# Side-chain replacements in a minibinder against 6-carboxy-5,6,7,8-tetrahydropterin synthase

The target is 6-carboxy-5,6,7,8-tetrahydropterin synthase from Pseudomonadota.

Target sequence: MFGLTVRDQMMVTHSLNGDVFGPAQKLHGTTYVVDVTFERHQLDKNDLIVEADLAVQLLREVLGEFDMQNLDERLEFEGRNTTTEFMAGVVFERMANAVRQGRLGDSGKGLSSLRVTLSGSQVVWATYHAGI

Starting binder sequence: GKELRRRLMNLYNGFALLFVYAKKHPEKFSDEAKRKYNEALRKFRKLMMLPFFGKDDEKKEKVGEEVMKLVEQVFGLVDIPEDTLKLIVDFIN

Computed backbone of the complex, before any changes:
């Protein structure tokens, strides 16, 4: 399977519920480096996976929804912990929905799957990977 | 090495708190404070994208110091609530 990765970043603040989170139970900042890999079984007519500029722009728009915001204030996350793992799934769903809606034009029609990785540190990261 | 990585993580977390506060309360920032904040933000975003290991450790430390100087200047220009400021300072130190 062919894959093309685009990378961007976002900064958030949040607090996590539960004794397991220790100091992260207080409001704190988390800075994410975000990798999204677009995957397909066969290259398109131009021997591309997806048009890179469109992919980069889409990732920026998706991350712009969360960037520089307090995630505790978002009603859609009520009752959930905005862990790195959880946010990888959230970013995946935003990206997958945009692809399904044609935001990548003809370039995106042959994609099989996405892989989303969020790195909140330089030693630990979380991934969500699924078909679209 | 290990101590530099710990300091960078603390700086990243503390700076995110400042940048979120600034986005939420733009009326508290003069034009000068906004210029310094935006310069700090640009440098910080570049710092976030630098490779974790290797030849760039000295560059990361220098850029981190430049961002800290700008952030300190912003603190001198903006009346940040004491509880918010304490959170930022606790992470940075």
């Amino acid at each position: 399977m062919f894959g093309l990765t685009v990378r961007d970043q976002m900064m958030v603040t949040h607090s996590l519920n539960g004794d397991v989170f220790g100091p992260a139970q207080k409001l704190h900042g988390t800075t994410y480096v975000v990798d999204v890999t677009f995957e397909r079984h066969q290259l398109d007519k131009n021997d591309l996976i997806v048009e890179a500029d469109l992919a980069v722009q889409l990732l920026r728009e998706v991350l712009g929804e969360f960037d520089m915001q307090n995630l505790d204030e978002r009603l859609e996350f009520e009752g959930r912990n905005t862990t790195t793992e959880f946010m990888a799934g959230v970013v995946f769903e935003r990206m997958a929905n945009a692809v399904r809606q044609g935001r990548l034009g003809d370039s995106g029609k042959g994609l099989s799957s996405l892989r989303v990785t969020l790195s909140g540190s330089q030693v630990v990261w979380a991934t969500y990977h699924a078909g679209i | 090495g290990k101590e530099l990585r710990r300091r960078l993580m603390n700086l990243y977390n503390g700076f995110a708190l400042l940048f979120v506060y600034a986005k939420k309360h733009p009326e508290k920032f003069s034009d000068e404070a906004k210029r310094k904040y935006n310069e700090a933000l640009r440098k910080f975003r570049k710092l976030m994208m630098l490779p974790f290991f290797g030849k760039d450790d000295e560059k990361k430390e220098k850029v981190g110091e430049e961002v800290m100087k700008l952030v300190e200047q912003v603190f001198g220009l903006v009346d940040i609530p004491e509880d918010t400021l304490k959170l930022i300072v606790d992470f940075i130190n």

All structures and binding outcomes described here are computed predictions, and none has been measured.

## Round 1. p.Asn13Asp

Binder Asn13, in helix 1, rests against target Gly29. For predicted binding, p.Asn13Asp is beneficial, and the variant succeeds the starting design as the reference, the best design so far. Aspartate keeps the shape and adds a negative charge, but it meets the same glycine, so the contacts leave the gain unexplained.

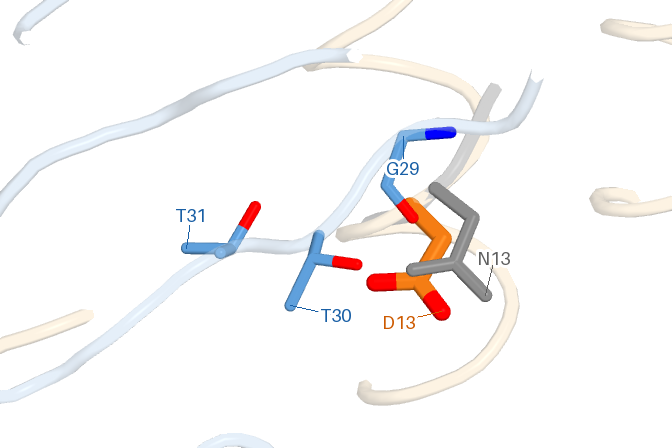
Replacement p.Asn13Asp beside target Gly29, Thr30 and Thr31, with the old side chain gray, the new one orange and target residues blue. Here and below, any dashes link polar atoms that lie close in one sampled model; a bond that most other predictions lack is treated as absent in the text.

## Round 2. p.Phe44Asn

Binder Phe44, in helix 2, lies against target Met11 and Thr31. With p.Phe44Asn, the modelled association is disfavored relative to the reference. Asparagine only grazes target Gln9 and Met11, suggesting that the lost nonpolar packing goes uncompensated in this background.

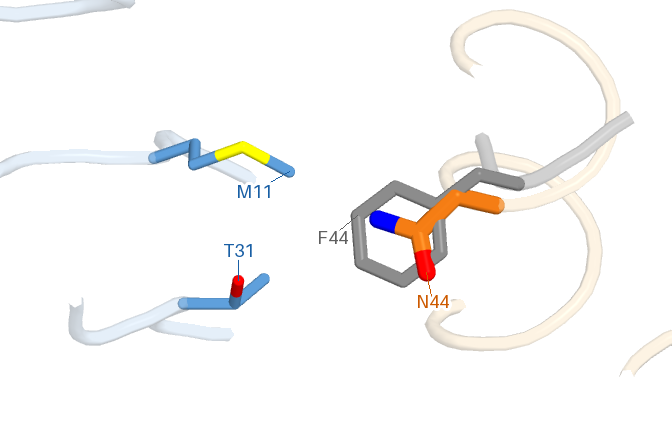
Replacement p.Phe44Asn beside target Met11 and Thr31.

## Round 3. p.Leu41Tyr

The binder is changed by p.Leu41Tyr, at a helix 2 leucine that touches target Met68. What follows for predicted binding is impairment, and leucine stays. Tyrosine contacts target Met11 and Met68 and hydrogen-bonds to Asp67, but binder Arg45 loses its salt bridge to that aspartate. The exchange may cost more than it returns.

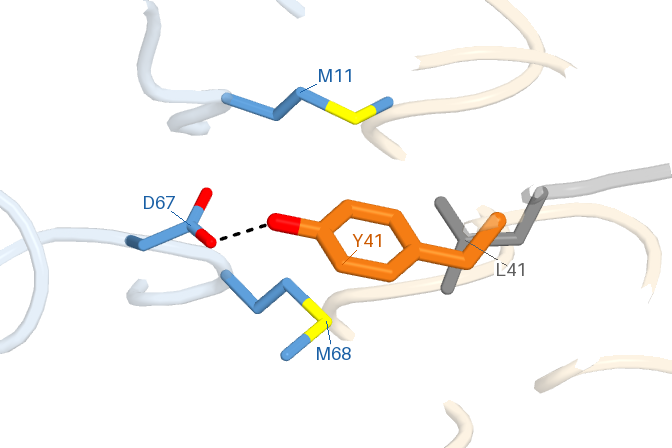
Replacement p.Leu41Tyr with target Met11, Asp67 and Met68.

## Round 4. p.Phe52Tyr

Binder Phe52, in helix 2, has no consistent target partner in the reference. The computed annotation for p.Phe52Tyr is affinity-neutral, and it is not kept. Tyrosine lies against target Gln122, but its added hydroxyl gains no hydrogen bond to the target, which may be why little changes.

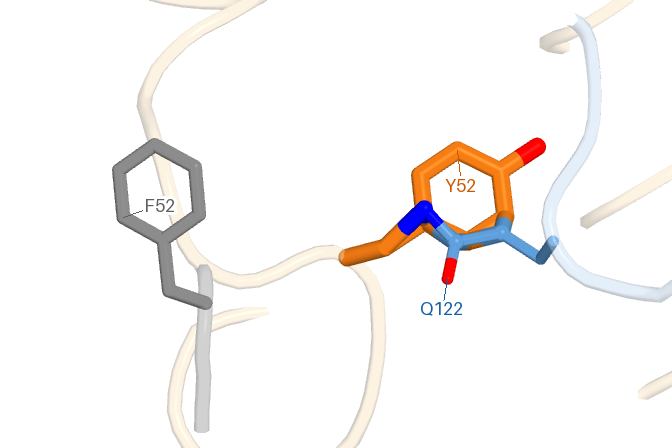
Replacement p.Phe52Tyr near target Gln122, with the old binder superimposed on the new pose.

## Round 5. p.Arg45Val

Binder Arg45, in helix 2, touches target Gln9 and hydrogen-bonds to it through the backbone. It also forms a salt bridge with target Asp67, despite the like charge of target Arg60 nearby. Applying p.Arg45Val yields a far looser predicted binder, which is set aside. The variant cannot be placed reliably on the target, plausibly because valine lacks both the reach and the charge to pair with Asp67.

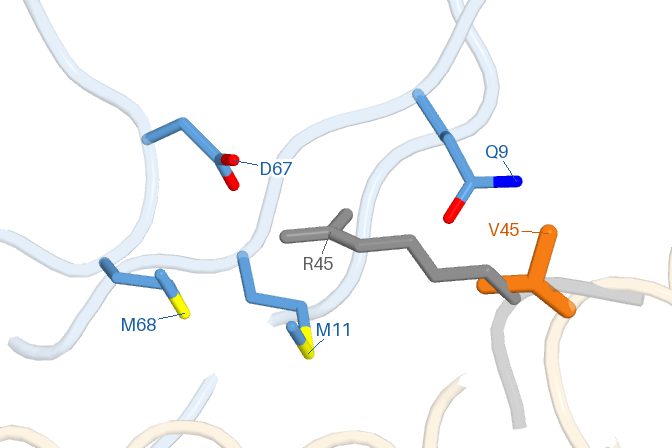
The p.Arg45Val variant superimposed on the earlier pose, with target Gln9, Met11, Asp67 and Met68.

## Round 6. p.Phe91Gln

Binder Phe91, in helix 4, leans on target His28. For the p.Phe91Gln variant, predicted binding strength grows, and it becomes the reference. Glutamine retains the His28 contact, reaches target Gly29 and hydrogen-bonds to its backbone. Glycine leaves its main chain accessible, so an amide probably suits this site better than a nonpolar ring.

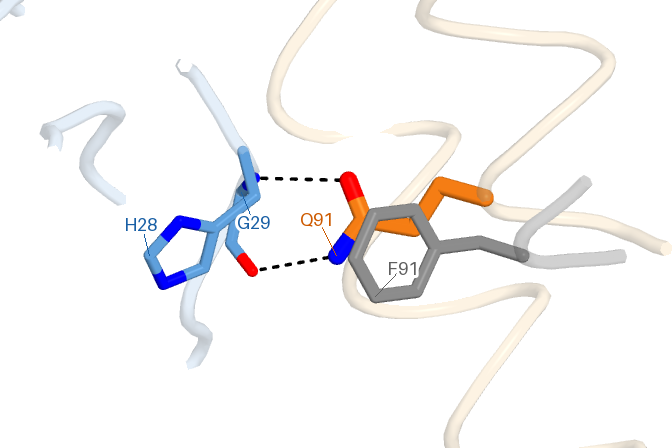
Replacement p.Phe91Gln beside target His28 and Gly29.

## Round 7. p.Leu17His

Binder Leu17, in helix 1, sits among target Thr13, Leu27 and His28. For predicted binding, p.Leu17His is very harmful, and leucine is retained. No dependable bound arrangement emerges. A flat, polar imidazole is presumably a poor substitute for an aliphatic side chain on this patch.

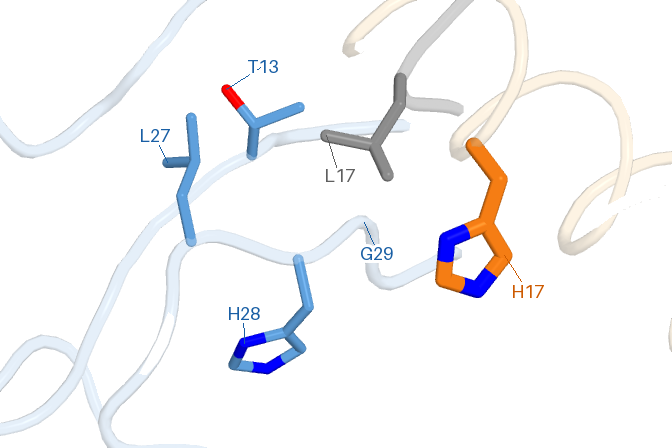
Replacement p.Leu17His with target Thr13, Leu27, His28 and Gly29.

## Round 8. p.Phe19Ala

Binder Phe19, in helix 1, contacts target Met11 and Met68. For the binder carrying p.Phe19Ala, the modelled association is favored over the reference, and the replacement is carried forward. Alanine still touches both methionines, and binder Phe15 now reaches Met11, although contacts from binder Leu17 to target Leu27 and from binder Leu41 to Met68 lapse. The ring may be bulkier than this site comfortably allows.

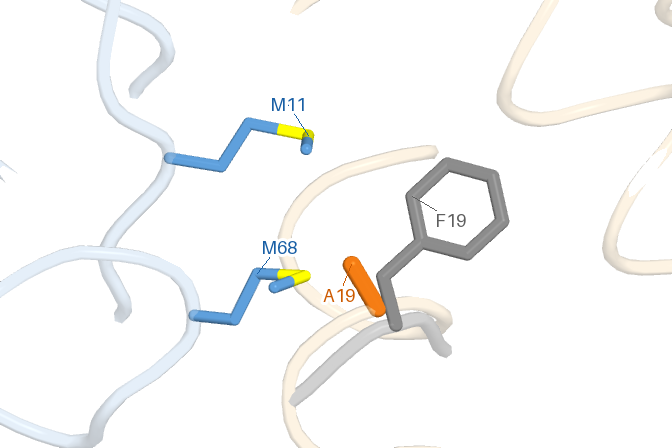
Replacement p.Phe19Ala beside target Met11 and Met68.

## Round 9. p.Pro51Ala

The binder is changed by p.Pro51Ala, at a helix 2 proline without lasting target contact. Predicted binding is impaired, and the reference stands. The Ala51 backbone hydrogen-bonds to target Gln122, binder Phe52 shifts from Gln122 to target Ser121, and binder Phe53 meets target Arg7 and Val33. These added contacts do not account for the decline.

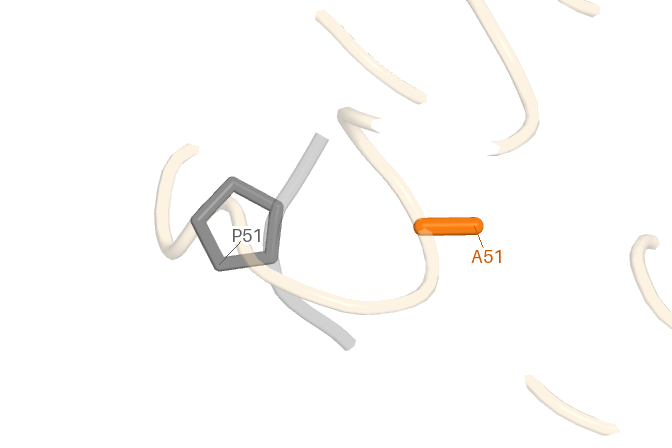
Replacement p.Pro51Ala, with the old binder superimposed on the new pose and no target residue near enough to draw.

## Round 10. p.Ala16Trp + p.Arg45Ser

Binder Ala16, in helix 1, fits against target Met11 and Gly29, while binder Arg45 engages target Gln9 and Asp67. The computed annotation for p.Ala16Trp + p.Arg45Ser is strongly affinity-reducing, and neither is kept. The binder's placement becomes uncertain. Tryptophan may crowd a close approach and serine cannot form the salt bridge, but their contributions cannot be separated.

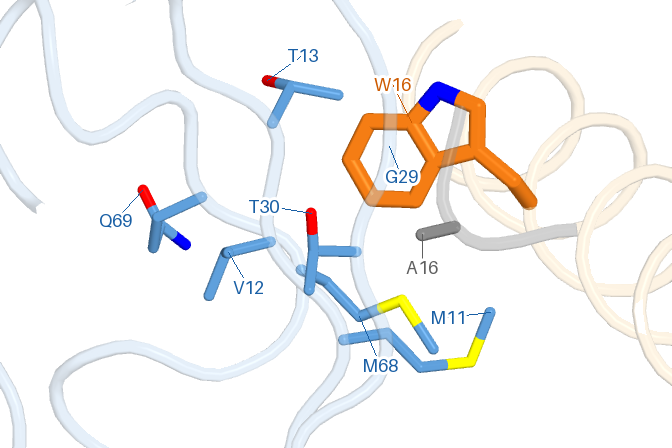
Replacement p.Ala16Trp amid target residues including Met11, Thr13, Gly29 and Met68.

## Round 11. p.Asp13Asn

Binder Asp13 now touches target Gly29 and Thr30 and hydrogen-bonds to the Thr31 backbone. The reversion p.Asp13Asn yields a binder predicted to be about equivalent to the reference, which keeps aspartate. Asparagine preserves the Gly29 contact and the hydrogen bond, so the charge appears dispensable in this background.

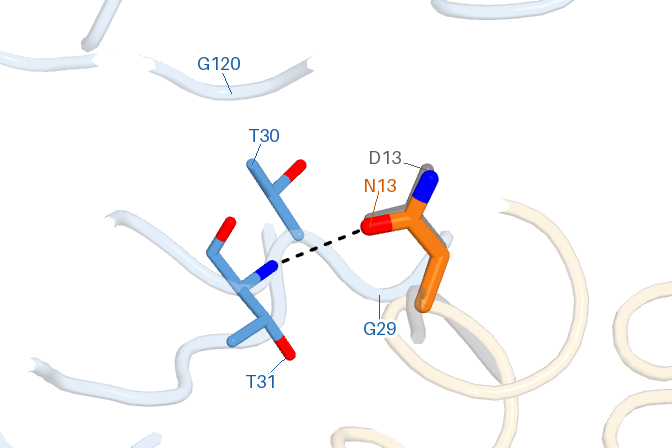
Replacement p.Asp13Asn with target Gly29, Thr30, Thr31 and Gly120.

## Round 12. p.Leu41Trp

Binder Leu41 only brushes target Met11 in the current reference. For the p.Leu41Trp variant, predicted binding strength shrinks sharply, and leucine remains. Tryptophan lies against target Met11 and Met68, but binder Arg45 loses its hydrogen bond to target Gln9 and its salt bridge to Asp67, and binder Phe52 leaves target Gln122. As with tyrosine, a large ring seems to gain local packing by disturbing its neighbors.

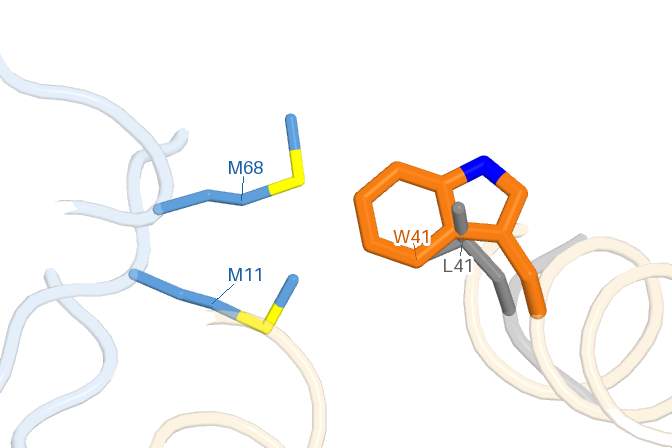
Replacement p.Leu41Trp beside target Met11 and Met68.

## Round 13. p.Phe44Asn + p.Met48Thr

In binder helix 2, Phe44 contacts target Met11 and Thr31, and Met48 contacts target Gln9 and Thr31. For predicted binding, p.Phe44Asn + p.Met48Thr is beneficial, and both enter the reference. Asn44 hardly reaches Met11, Thr48 hydrogen-bonds to Gln9, and binder Met49 gains contact with target Asp8 and Gln9.

The new polar contact may offset the missing ring. However, p.Met48Thr is not tested alone, and the background has changed since round 2, so the credit belongs to the pair.

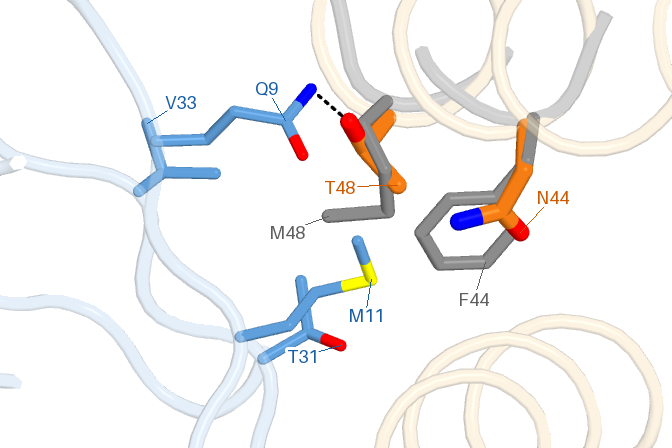
Replacements p.Phe44Asn + p.Met48Thr with target Gln9, Met11, Thr31 and Val33.

## Round 14. p.Leu41Gly

Binder Leu41 still makes only glancing contact with target Met11. With p.Leu41Gly, the modelled association is on par with the reference, which is unchanged. Glycine has no persistent target contact, and binder Arg45 gives up its hydrogen bond to target Gln9 while switching its salt bridge from target Asp67 to Asp8. Leucine apparently contributes little, and the new salt bridge may compensate for the old.

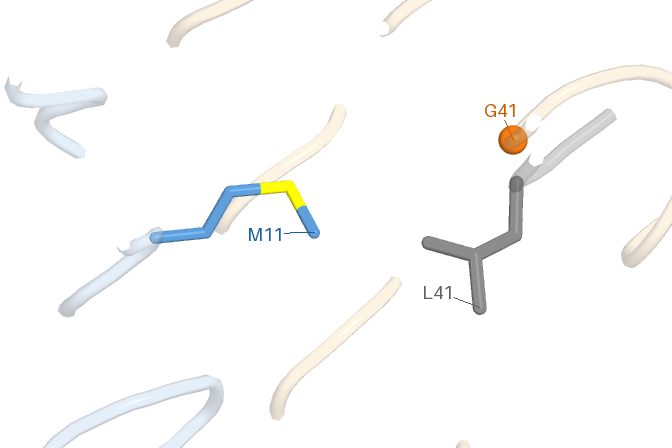
Replacement p.Leu41Gly near target Met11.

## Round 15. p.Ala16Leu

The binder is changed by p.Ala16Leu, where the alanine methyl meets target Met11 and Gly29. What follows for predicted binding is severe impairment, and alanine stays. No trustworthy complex is obtained. This single replacement suggests that the space between helix 1 and the target is too tight for a large side chain, consistent with round 10.

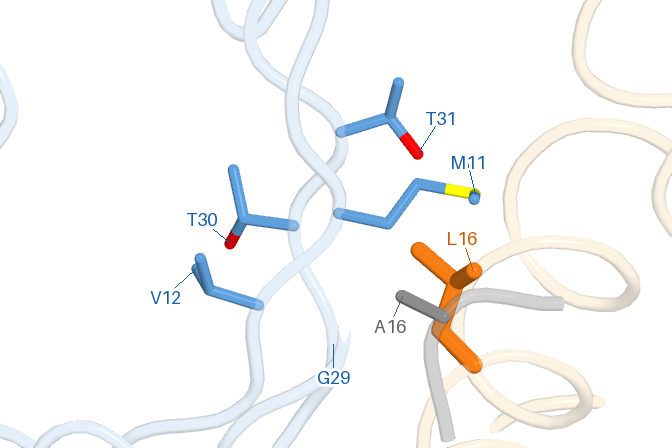
Replacement p.Ala16Leu with target Met11, Val12, Gly29, Thr30 and Thr31.

## Round 16. p.Asp13Thr

Binder Asp13 lies along target Gly29 and Thr30, hydrogen-bonded to the Thr31 backbone. The computed annotation for p.Asp13Thr is strongly affinity-reducing, and aspartate is retained. Threonine merely skims Gly29 and lacks the hydrogen bond, while binder Gln91 loses its packing against that glycine. The branched side chain probably cannot place a polar group where aspartate and asparagine both can.

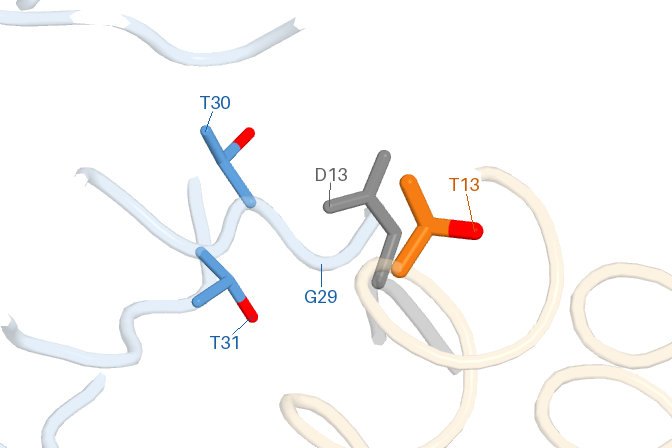
Replacement p.Asp13Thr beside target Gly29, Thr30 and Thr31.

## Round 17. p.Pro51Ala

Binder Pro51 again lacks a regular target partner, now in a reference containing Asn44 and Thr48. Applied here, p.Pro51Ala yields a tighter predicted binder and is kept. Alanine only grazes target Gln122. Elsewhere, binder Asp13 gains a hydrogen bond to target Thr31, and binder Leu17 regains target Leu27. Binder Thr48 trades its hydrogen bond to target Gln9 for packing, and binder Met49 releases target Asp8 and Gln9.

Removing proline may let helix 2 settle differently. The contrast with round 9 suggests that the benefit depends on the residues at binder positions 44 and 48.

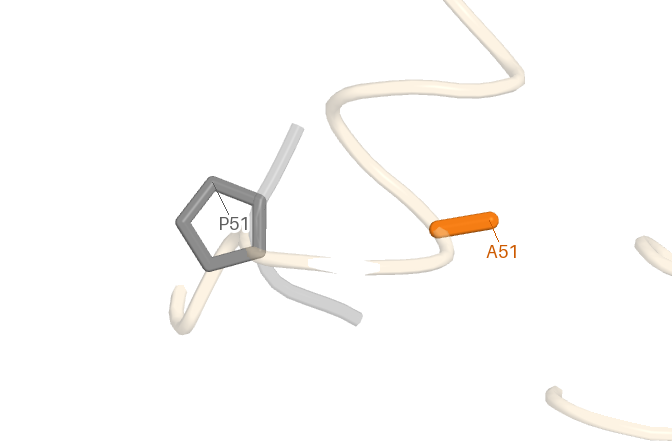
Replacement p.Pro51Ala, with the old binder overlaid on the new pose and no target residue within drawing range.

## Final design and target preferences

The best design overall carries p.Asn13Asp + p.Phe19Ala + p.Phe44Asn + p.Met48Thr + p.Pro51Ala + p.Phe91Gln. Its predicted binding ranks far above that of the starting design, and its interface is modelled with confidence.

Final binder sequence: GKELRRRLMNLYDGFALLAVYAKKHPEKFSDEAKRKYNEALRKNRKLTMLAFFGKDDEKKEKVGEEVMKLVEQVFGLVDIPEDTLKLIVDQIN

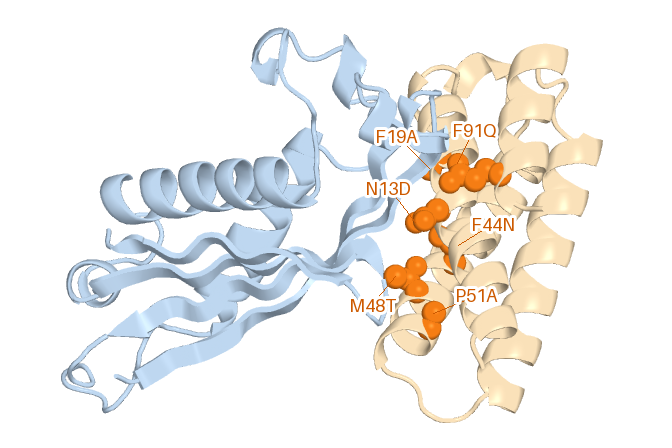
The final complex, with the target pale blue, the binder pale orange and side chains that differ from the start as orange spheres.

The predictions favor a binder whose helix 1 fits closely against target Met11, Thr13 and Leu27 through Thr31. This calls for a small residue such as alanine at binder positions 16 and 19, aliphatic leucine at 17, and aspartate or asparagine at 13 to hydrogen-bond with the target backbone. Glutamine at binder position 91 serves a similar role at target Gly29. Binder Val20, Lys23 and Lys24 add contacts between target Asp67 and Glu73, though alternatives there are untested.

On helix 2, the predictions favor long, positively charged Arg45 within reach of a target aspartate. Binder Asn44 and Thr48 are favored as a pair, and Ala51 only in their company. Binder Phe52 and Phe53 cover the surface around target Val33.

The models disfavor bulk at binder position 16, large rings at 41, histidine at 17, threonine at 13 and a short, uncharged side chain at 45. Extra contacts alone do not ensure better predicted binding, and a replacement is best judged again whenever its neighbors change.